Biochemist: Our target is putative odorant-binding protein 56a from Aedini mosquitoes, and our binder is a nanobody. Where do they meet?

The target sequence is MTSIRLLGLIVFAGVLGQCASQISSDDAKKIDDYRKECVELSDVSVESAVKIHSGVEIEDPDWSTKRYVQCFFQKMQFMDENGVMLKDAVVEFFSRIQDESRAKAMVQNCDIQKENPLDTAYAVLVCYQRNKN

The starting nanobody is QVQLVETGGGLVQPGGSLRLSCTASGFTFSDYDMYWVRQAPGKGLEWLSEITAYTGSTSYADSVKGRFTISRDNAKNTLYLQMNSLQPDDTAVYFCAKNELDGLFPFFGRLYWGQGTQVTVSS

Predicted complex (target, then binder):
């Protein structure tokens, strides 16, 4: 994952006034492109997509919202093409913004599998949003 | 510590324009996606617009697309909302908000928002 230039230097936790890691504009653009691609592929409303990314809870999500989450998780390589969560990849990603043991606990607490990938992706998303501190 | 202070609200006639400002402190403004949301009397929060930290990509709710423009000035730690063609349905308290996490981890963010500024659109 090249979207974070944290190699050898990471200072996001707690004391950001002293040092900030640099983030490649190409990596940030790729993430923005993933969001845009997934809006197109899912037919989700832009409002719902932004709510997902800002942690605002969506009441009674429709199928397009769940398709968006699955699409984004797959673009980020958090979920494979068969709808299985790639838990080690998720832990690695979130260890950059929080303590590794907290990232592991969150992923373990949210080890949810539903009957289909859409419901799995959305349930995991909601769980992650509720389990952050 | 983190502070977001909205200004620029007021009373305006239908069809008028206002420009809201949000001055940020207590965090590295340029690292965070920023948002405008509003709350009309007796209603829940309505997301209006997002501007991303690193690419500056903007997005808008359908209700305001084409009429509102979000922008940011990182040198001044200030977020802006230009509101044109205001209608009575735009009457609300407008809040500036930041994502809790920087622009790389958007779906874990909670929004922090300021005190708000009142916008009233009436004849």

Structural biologist: They meet at a largely helical site that mixes hydrophobic and charged side chains. Every structure and outcome here is a computed prediction, and none comes from an assay. Numbering runs sequentially along each chain, without an antibody scheme.

Biochemist: Does E50D, in CDR2, make this a weaker binder?

Structural biologist: Yes, it is predicted to be weaker. The binder's Glu50 forms a salt bridge with target Arg35 and rests against target Val50. With aspartate, no reliable pose emerges. The charge is the same, so the shorter side chain may lack the necessary reach. The starting design remains the incumbent, our best so far.

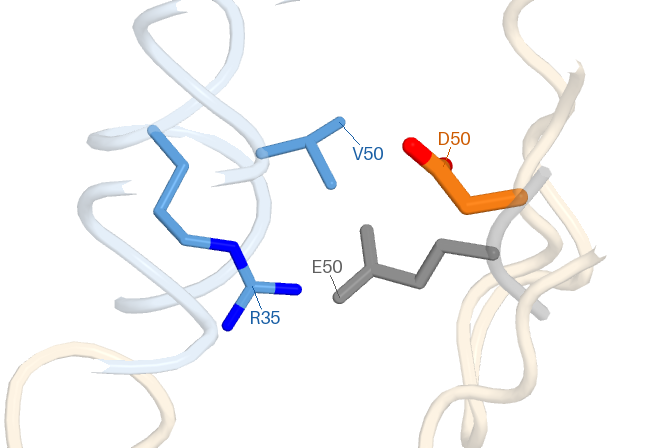
E50D is shown beside target Arg35 and Val50, with the old side chain gray, the new one orange and target residues blue. Throughout, dashed lines are the polar contacts of just the one model drawn; some don't hold up in repeat predictions, and the text doesn't count them.

Biochemist: What does Y35S, in CDR1, mean for target engagement?

Structural biologist: Weaker engagement is expected. The binder's Tyr35 lies against target Val50 and Ser54, whereas the serine candidate cannot be placed with confidence. Serine keeps a hydroxyl but loses the ring, which probably supplies the useful surface.

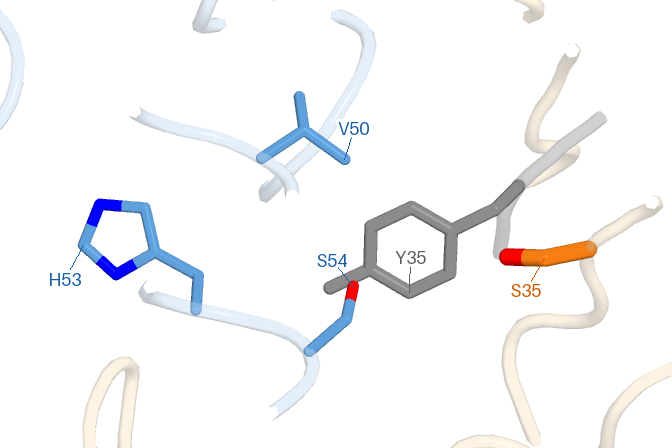
Y35S is shown with target Val50, His53 and Ser54.

Biochemist: Would swapping the incumbent for L101F, in CDR3, improve our hit?

Structural biologist: Yes, a predicted improvement, and L101F is carried forward. Both side chains touch target Ile97, but the pose shifts. Binder Phe105 gains target Arg96, while binder Phe107 gains target His53 and leaves Phe78 and Phe94. The broader ring may seat the loop more favorably overall.

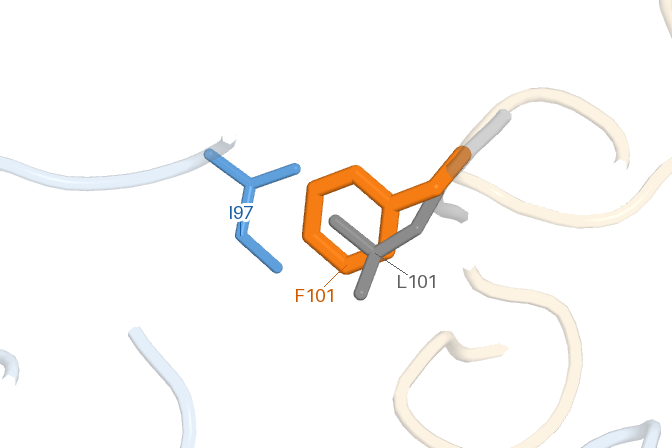
L101F is shown with target Ile97.

Biochemist: How would you tag E100R, next door: better, worse or tie?

Structural biologist: Worse, by prediction. The binder's Glu100 makes a salt bridge with target Lys132. Arginine instead hydrogen-bonds to the backbone of target Ala20, in a shifted pose where binder Leu104 loses target Asp27 and Ala28. The new contacts apparently do not repay the loss of the charge pair and that packing.

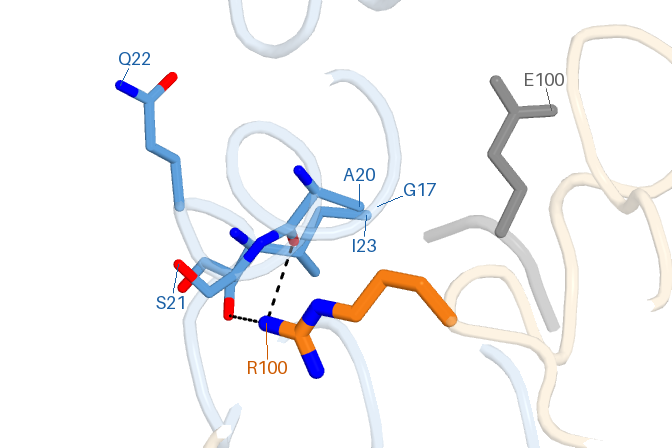
E100R is shown with target Ala20, Ser21, Gln22 and Ile23, the old binder laid onto the new pose.

Biochemist: Does F101S make a better or a worse binder?

Structural biologist: A worse one, as modelled. The binder's Phe101 leans on target Ile97, but serine finds no lasting contact. The pose moves, and binder Phe105 loses target Arg96. A small polar group seems a poor partner for isoleucine's hydrocarbon surface.

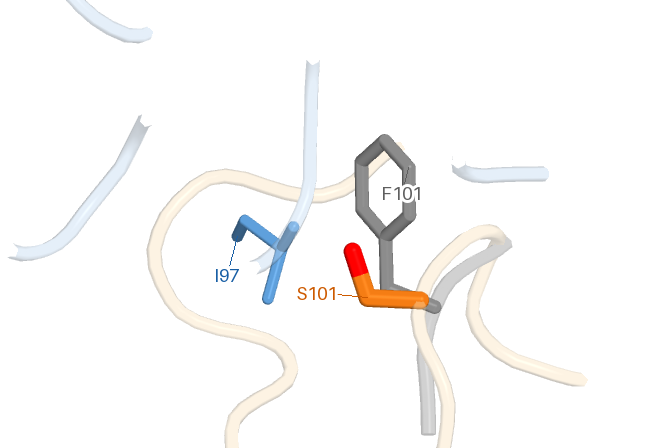
F101S is shown with target Ile97.

Biochemist: I wonder whether F107H, also in CDR3, weakens binding.

Structural biologist: Yes, predicted binding is far weaker. The binder's Phe107 nestles among target Ile52, His53, Phe72, Phe73 and Leu125, while its backbone hydrogen-bonds to Gln129 and the backbone of His53. Histidine yields no dependable pose. Although aromatic, it is smaller and more polar, which probably suits this greasy pocket badly.

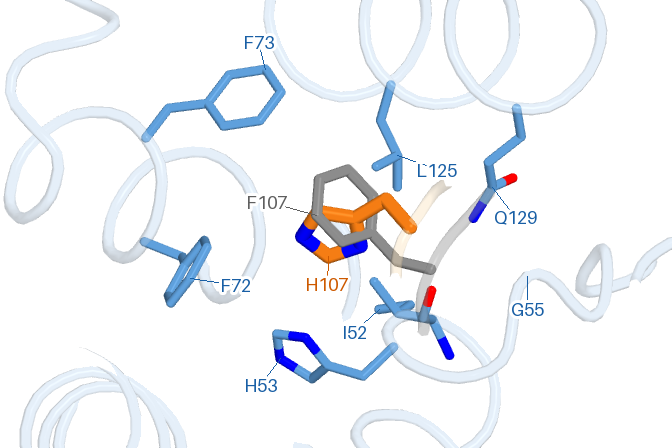
F107H is shown with target Ile52, His53, Phe72, Phe73, Leu125 and Gln129.

Biochemist: Predict the consequence of T55S, in CDR2, for engagement.

Structural biologist: Probably weaker engagement, the predictions say. The binder's Thr55 both hydrogen-bonds to target Asp32 and packs against it, and serine keeps only the bond. The pose also shifts, and binder Ser57 loses its own bond to that aspartate. Threonine's methyl group may help this loop sit snugly.

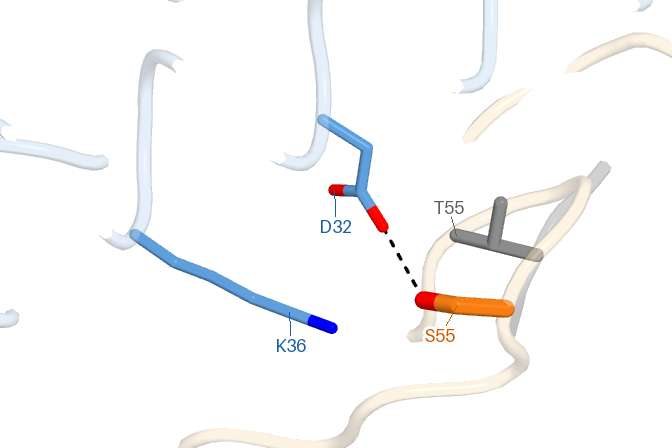
T55S is shown with target Asp32 and Lys36.

Biochemist: Would replacing the incumbent with the CDR3 candidate P106G be an improvement?

Structural biologist: Yes, a computed improvement, so P106G joins L101F. The binder's Pro106 presses on target Ile31 and His53, whereas glycine only grazes His53, Ser54 and Gly55. Nearby, binder Asp102 gains target Ile23, and binder Leu104 trades target Asp27 for Phe93. Binder Asn99 moves its hydrogen bond from the backbone of target His53 to that of Ser54. Removing proline's rigid ring may let the neighbors settle better.

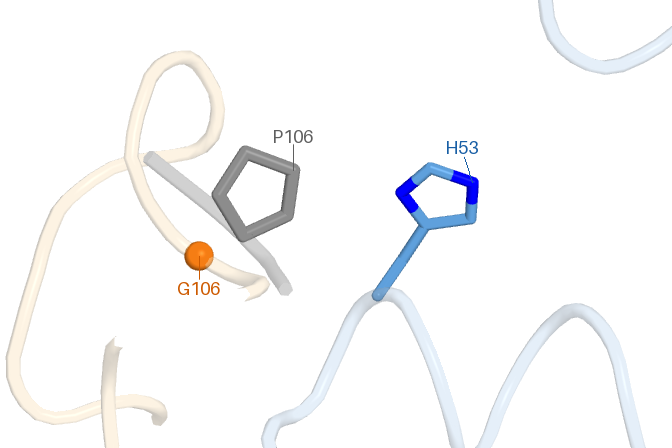
P106G is shown with target His53, the old binder laid onto the new pose.

Biochemist: Better, worse or tie for G106H?

Structural biologist: Far worse, in the prediction. Glycine skims target His53 through Gly55, and histidine leaves the complex without a trustworthy pose. Since glycine outperforms both proline and histidine, this turn probably needs little bulk, backbone freedom, or both.

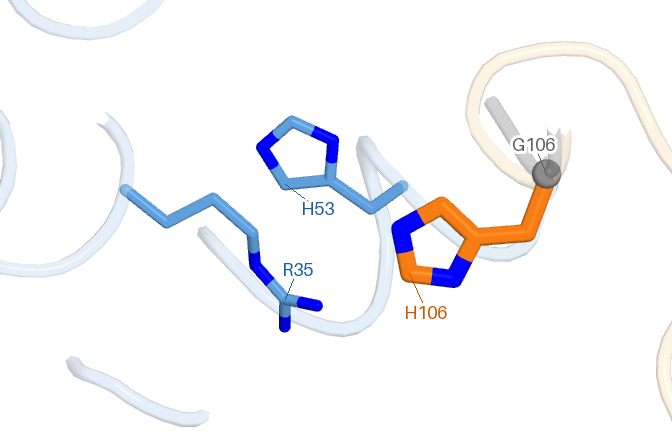
G106H is shown with target Arg35 and His53.

Biochemist: Could you assess whether F105L, the adjacent position, gives a better or a worse binder?

Structural biologist: A far worse binder is predicted. The binder's Phe105 spans target Phe93, Arg96 and Ile97, while leucine touches Phe94 and Ile97. Binder Asp102 also loses target Ile23, and binder Phe107 loses target Phe78. Hydrophobicity alone seems insufficient, and the broad, flat ring may help position the loop.

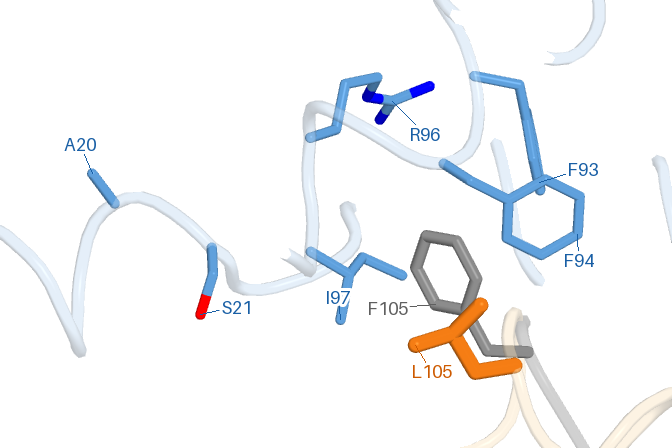
F105L is shown with target Phe93, Phe94, Arg96 and Ile97.

Biochemist: With P106G now in place, does T55S make a weaker binder?

Structural biologist: Yes, it is again computed to be weaker. In this incumbent, the binder's Thr55 rests against target Lys29 and Asp32. Serine replaces that packing with a hydrogen bond to Asp32. An exposed hydrogen bond competes with water, so it may be worth less than threonine's close fit.

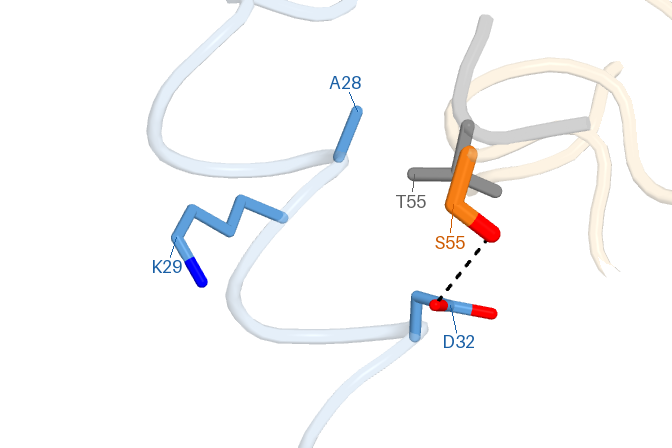
T55S is shown with target Ala28, Lys29 and Asp32.

Biochemist: What do you expect the CDR1 mutation S30R to do to engagement?

Structural biologist: Stronger engagement is expected, and S30R is carried forward. Neither serine nor arginine holds a steady contact with the target. The neighboring binder Asp31, however, gains a hydrogen bond to target Ser21 and packing against Ser21 and Ile23, although binder Asn99 loses its bond to target Ser54. The benefit looks indirect, and the contacts do not reveal how arginine brings it about.

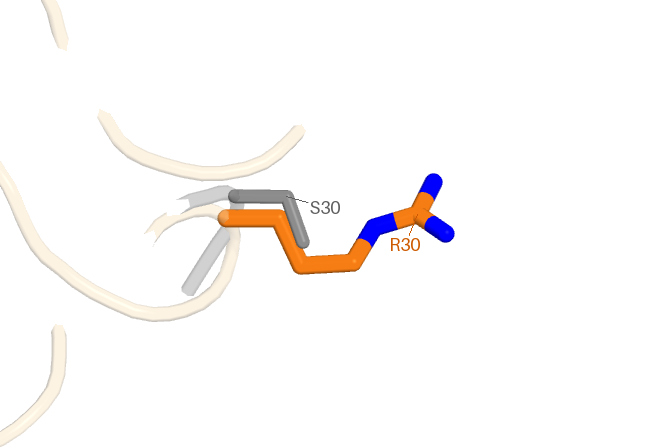
S30R is shown with no target residue close enough to be drawn.

Biochemist: Would trading this incumbent for F107D improve our hit?

Structural biologist: No, a large predicted setback. The binder's Phe107 now sits against target Phe72, Phe78 and Phe93, with its backbone bonded to Gln129. The aspartate candidate has no convincing pose. Burying a charge among aromatic rings is costly and, together with the histidine result, this suggests that the pocket wants a large nonpolar group.

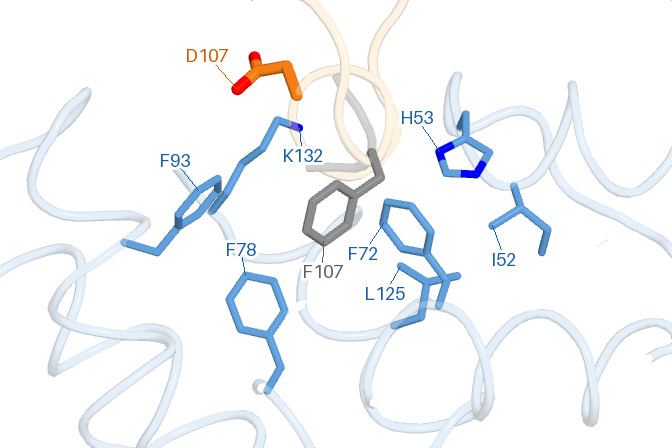
F107D is shown with target Phe72, Phe78, Phe93 and nearby residues, the candidate laid onto the earlier design's pose.

Biochemist: Which tag fits T55R: better, worse or tie?

Structural biologist: Worse, as computed. Arginine keeps threonine's contacts with target Lys29 and Asp32, adding a hydrogen bond to the Lys29 backbone and a salt bridge with target Asp33. Yet binder Asp31 loses its packing on target Ile23, binder Asp102 loses its bond to that residue's backbone, and binder Phe107 leaves target Phe93. Those distant losses may outweigh the local gains.

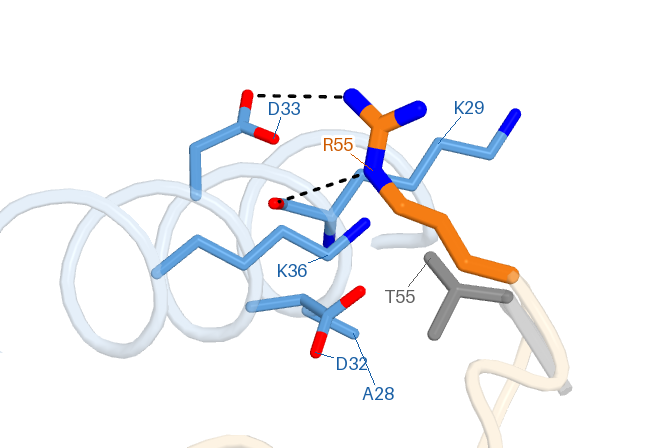
T55R is shown with target Ala28, Lys29, Asp32, Asp33 and Lys36.

Biochemist: Does F101G turn the incumbent into a better or a worse binder?

Structural biologist: A far worse one, by prediction. The binder's Phe101 now touches target Ile97 and Lys132, and glycine keeps neither. The pose shifts, and binder Asp31 loses its hold on target Ser21 and Ile23. Phenylalanine beats leucine, serine and glycine here, suggesting that its bulk braces the interface.

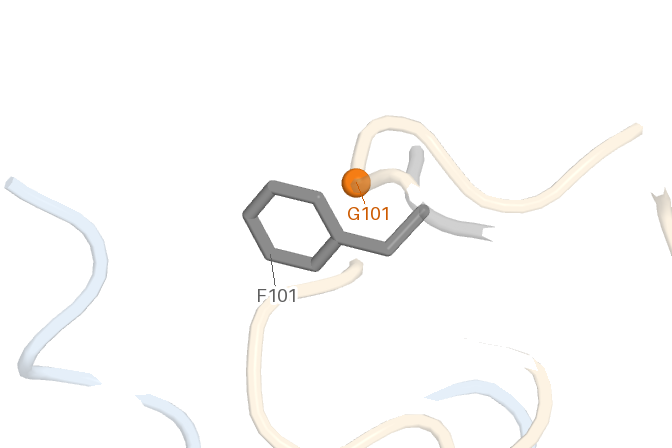
F101G is shown with the old binder laid onto the new pose and no target residue close enough to be drawn.

Biochemist: Can you tell me whether G109L, further along CDR3, weakens the binder?

Structural biologist: Yes, it is modelled as much weaker. The binder's Gly109 only brushes target Ser54, Gly55 and Lys132, yet leucine gives no reliable pose. A side chain may crowd the target here, or the loop may need a bend that glycine allows. Light contact need not mean spare room.

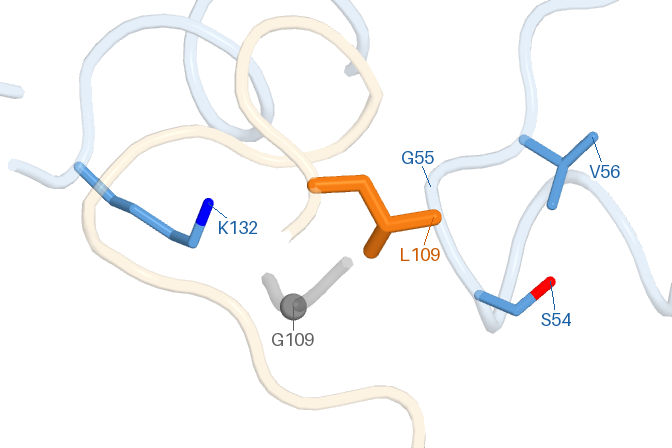
G109L is shown with target Ser54, Gly55, Val56 and Lys132, the candidate laid onto the earlier design's pose.

Biochemist: Predict how F105L affects engagement with S30R present.

Structural biologist: Far weaker engagement is expected again. Leucine retains target Phe93 and Ile97 but loses Arg96. Binder Asp31 also loses target Ser21, and binder Glu100 loses its salt bridge with target Lys132. In both backgrounds, leucine misses Arg96 and contacts elsewhere loosen, which supports a positioning role for the ring.

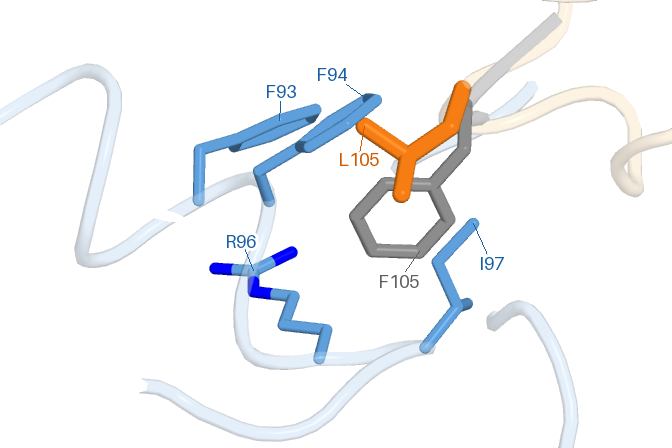
F105L is shown with target Phe93, Phe94, Arg96 and Ile97.

Biochemist: Which design is best overall?

Structural biologist: The one carrying S30R, L101F and P106G. It is predicted to bind far better than the start, and its interface is modelled with confidence.

Its sequence is QVQLVETGGGLVQPGGSLRLSCTASGFTFRDYDMYWVRQAPGKGLEWLSEITAYTGSTSYADSVKGRFTISRDNAKNTLYLQMNSLQPDDTAVYFCAKNEFDGLFGFFGRLYWGQGTQVTVSS

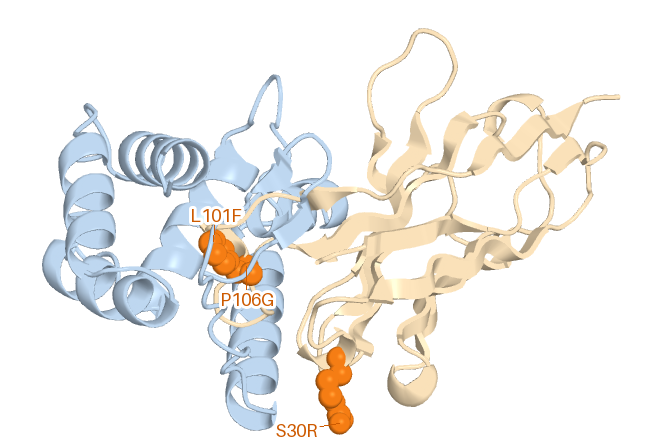
The whole final complex is shown with the target pale blue, the binder pale orange and the side chains that differ from the start as orange spheres.

Biochemist: What does this target want from a binder?

Structural biologist: The predictions favor an aromatic CDR3. Binder Phe101 meets target Ile97 and Lys132, binder Phe105 covers target Phe93, Arg96 and Ile97, and binder Phe107 sits among target Phe72, Phe78 and Phe93. The binder's Leu104 and Phe108 add packing, though no mutation tests them.

Around that core, they favor binder Glu50 and Glu100 paired with target Arg35 and Lys132, respectively. They also prefer the binder's Tyr35 for packing, its Thr55 over serine or arginine, and its Arg30, apparently indirectly.

On the binder, they argue against shrinking the CDR3 rings or making them polar, adding bulk at Gly106 or Gly109, shortening Glu50, reversing the charge of Glu100, and adding peripheral polar contacts at the expense of packing elsewhere.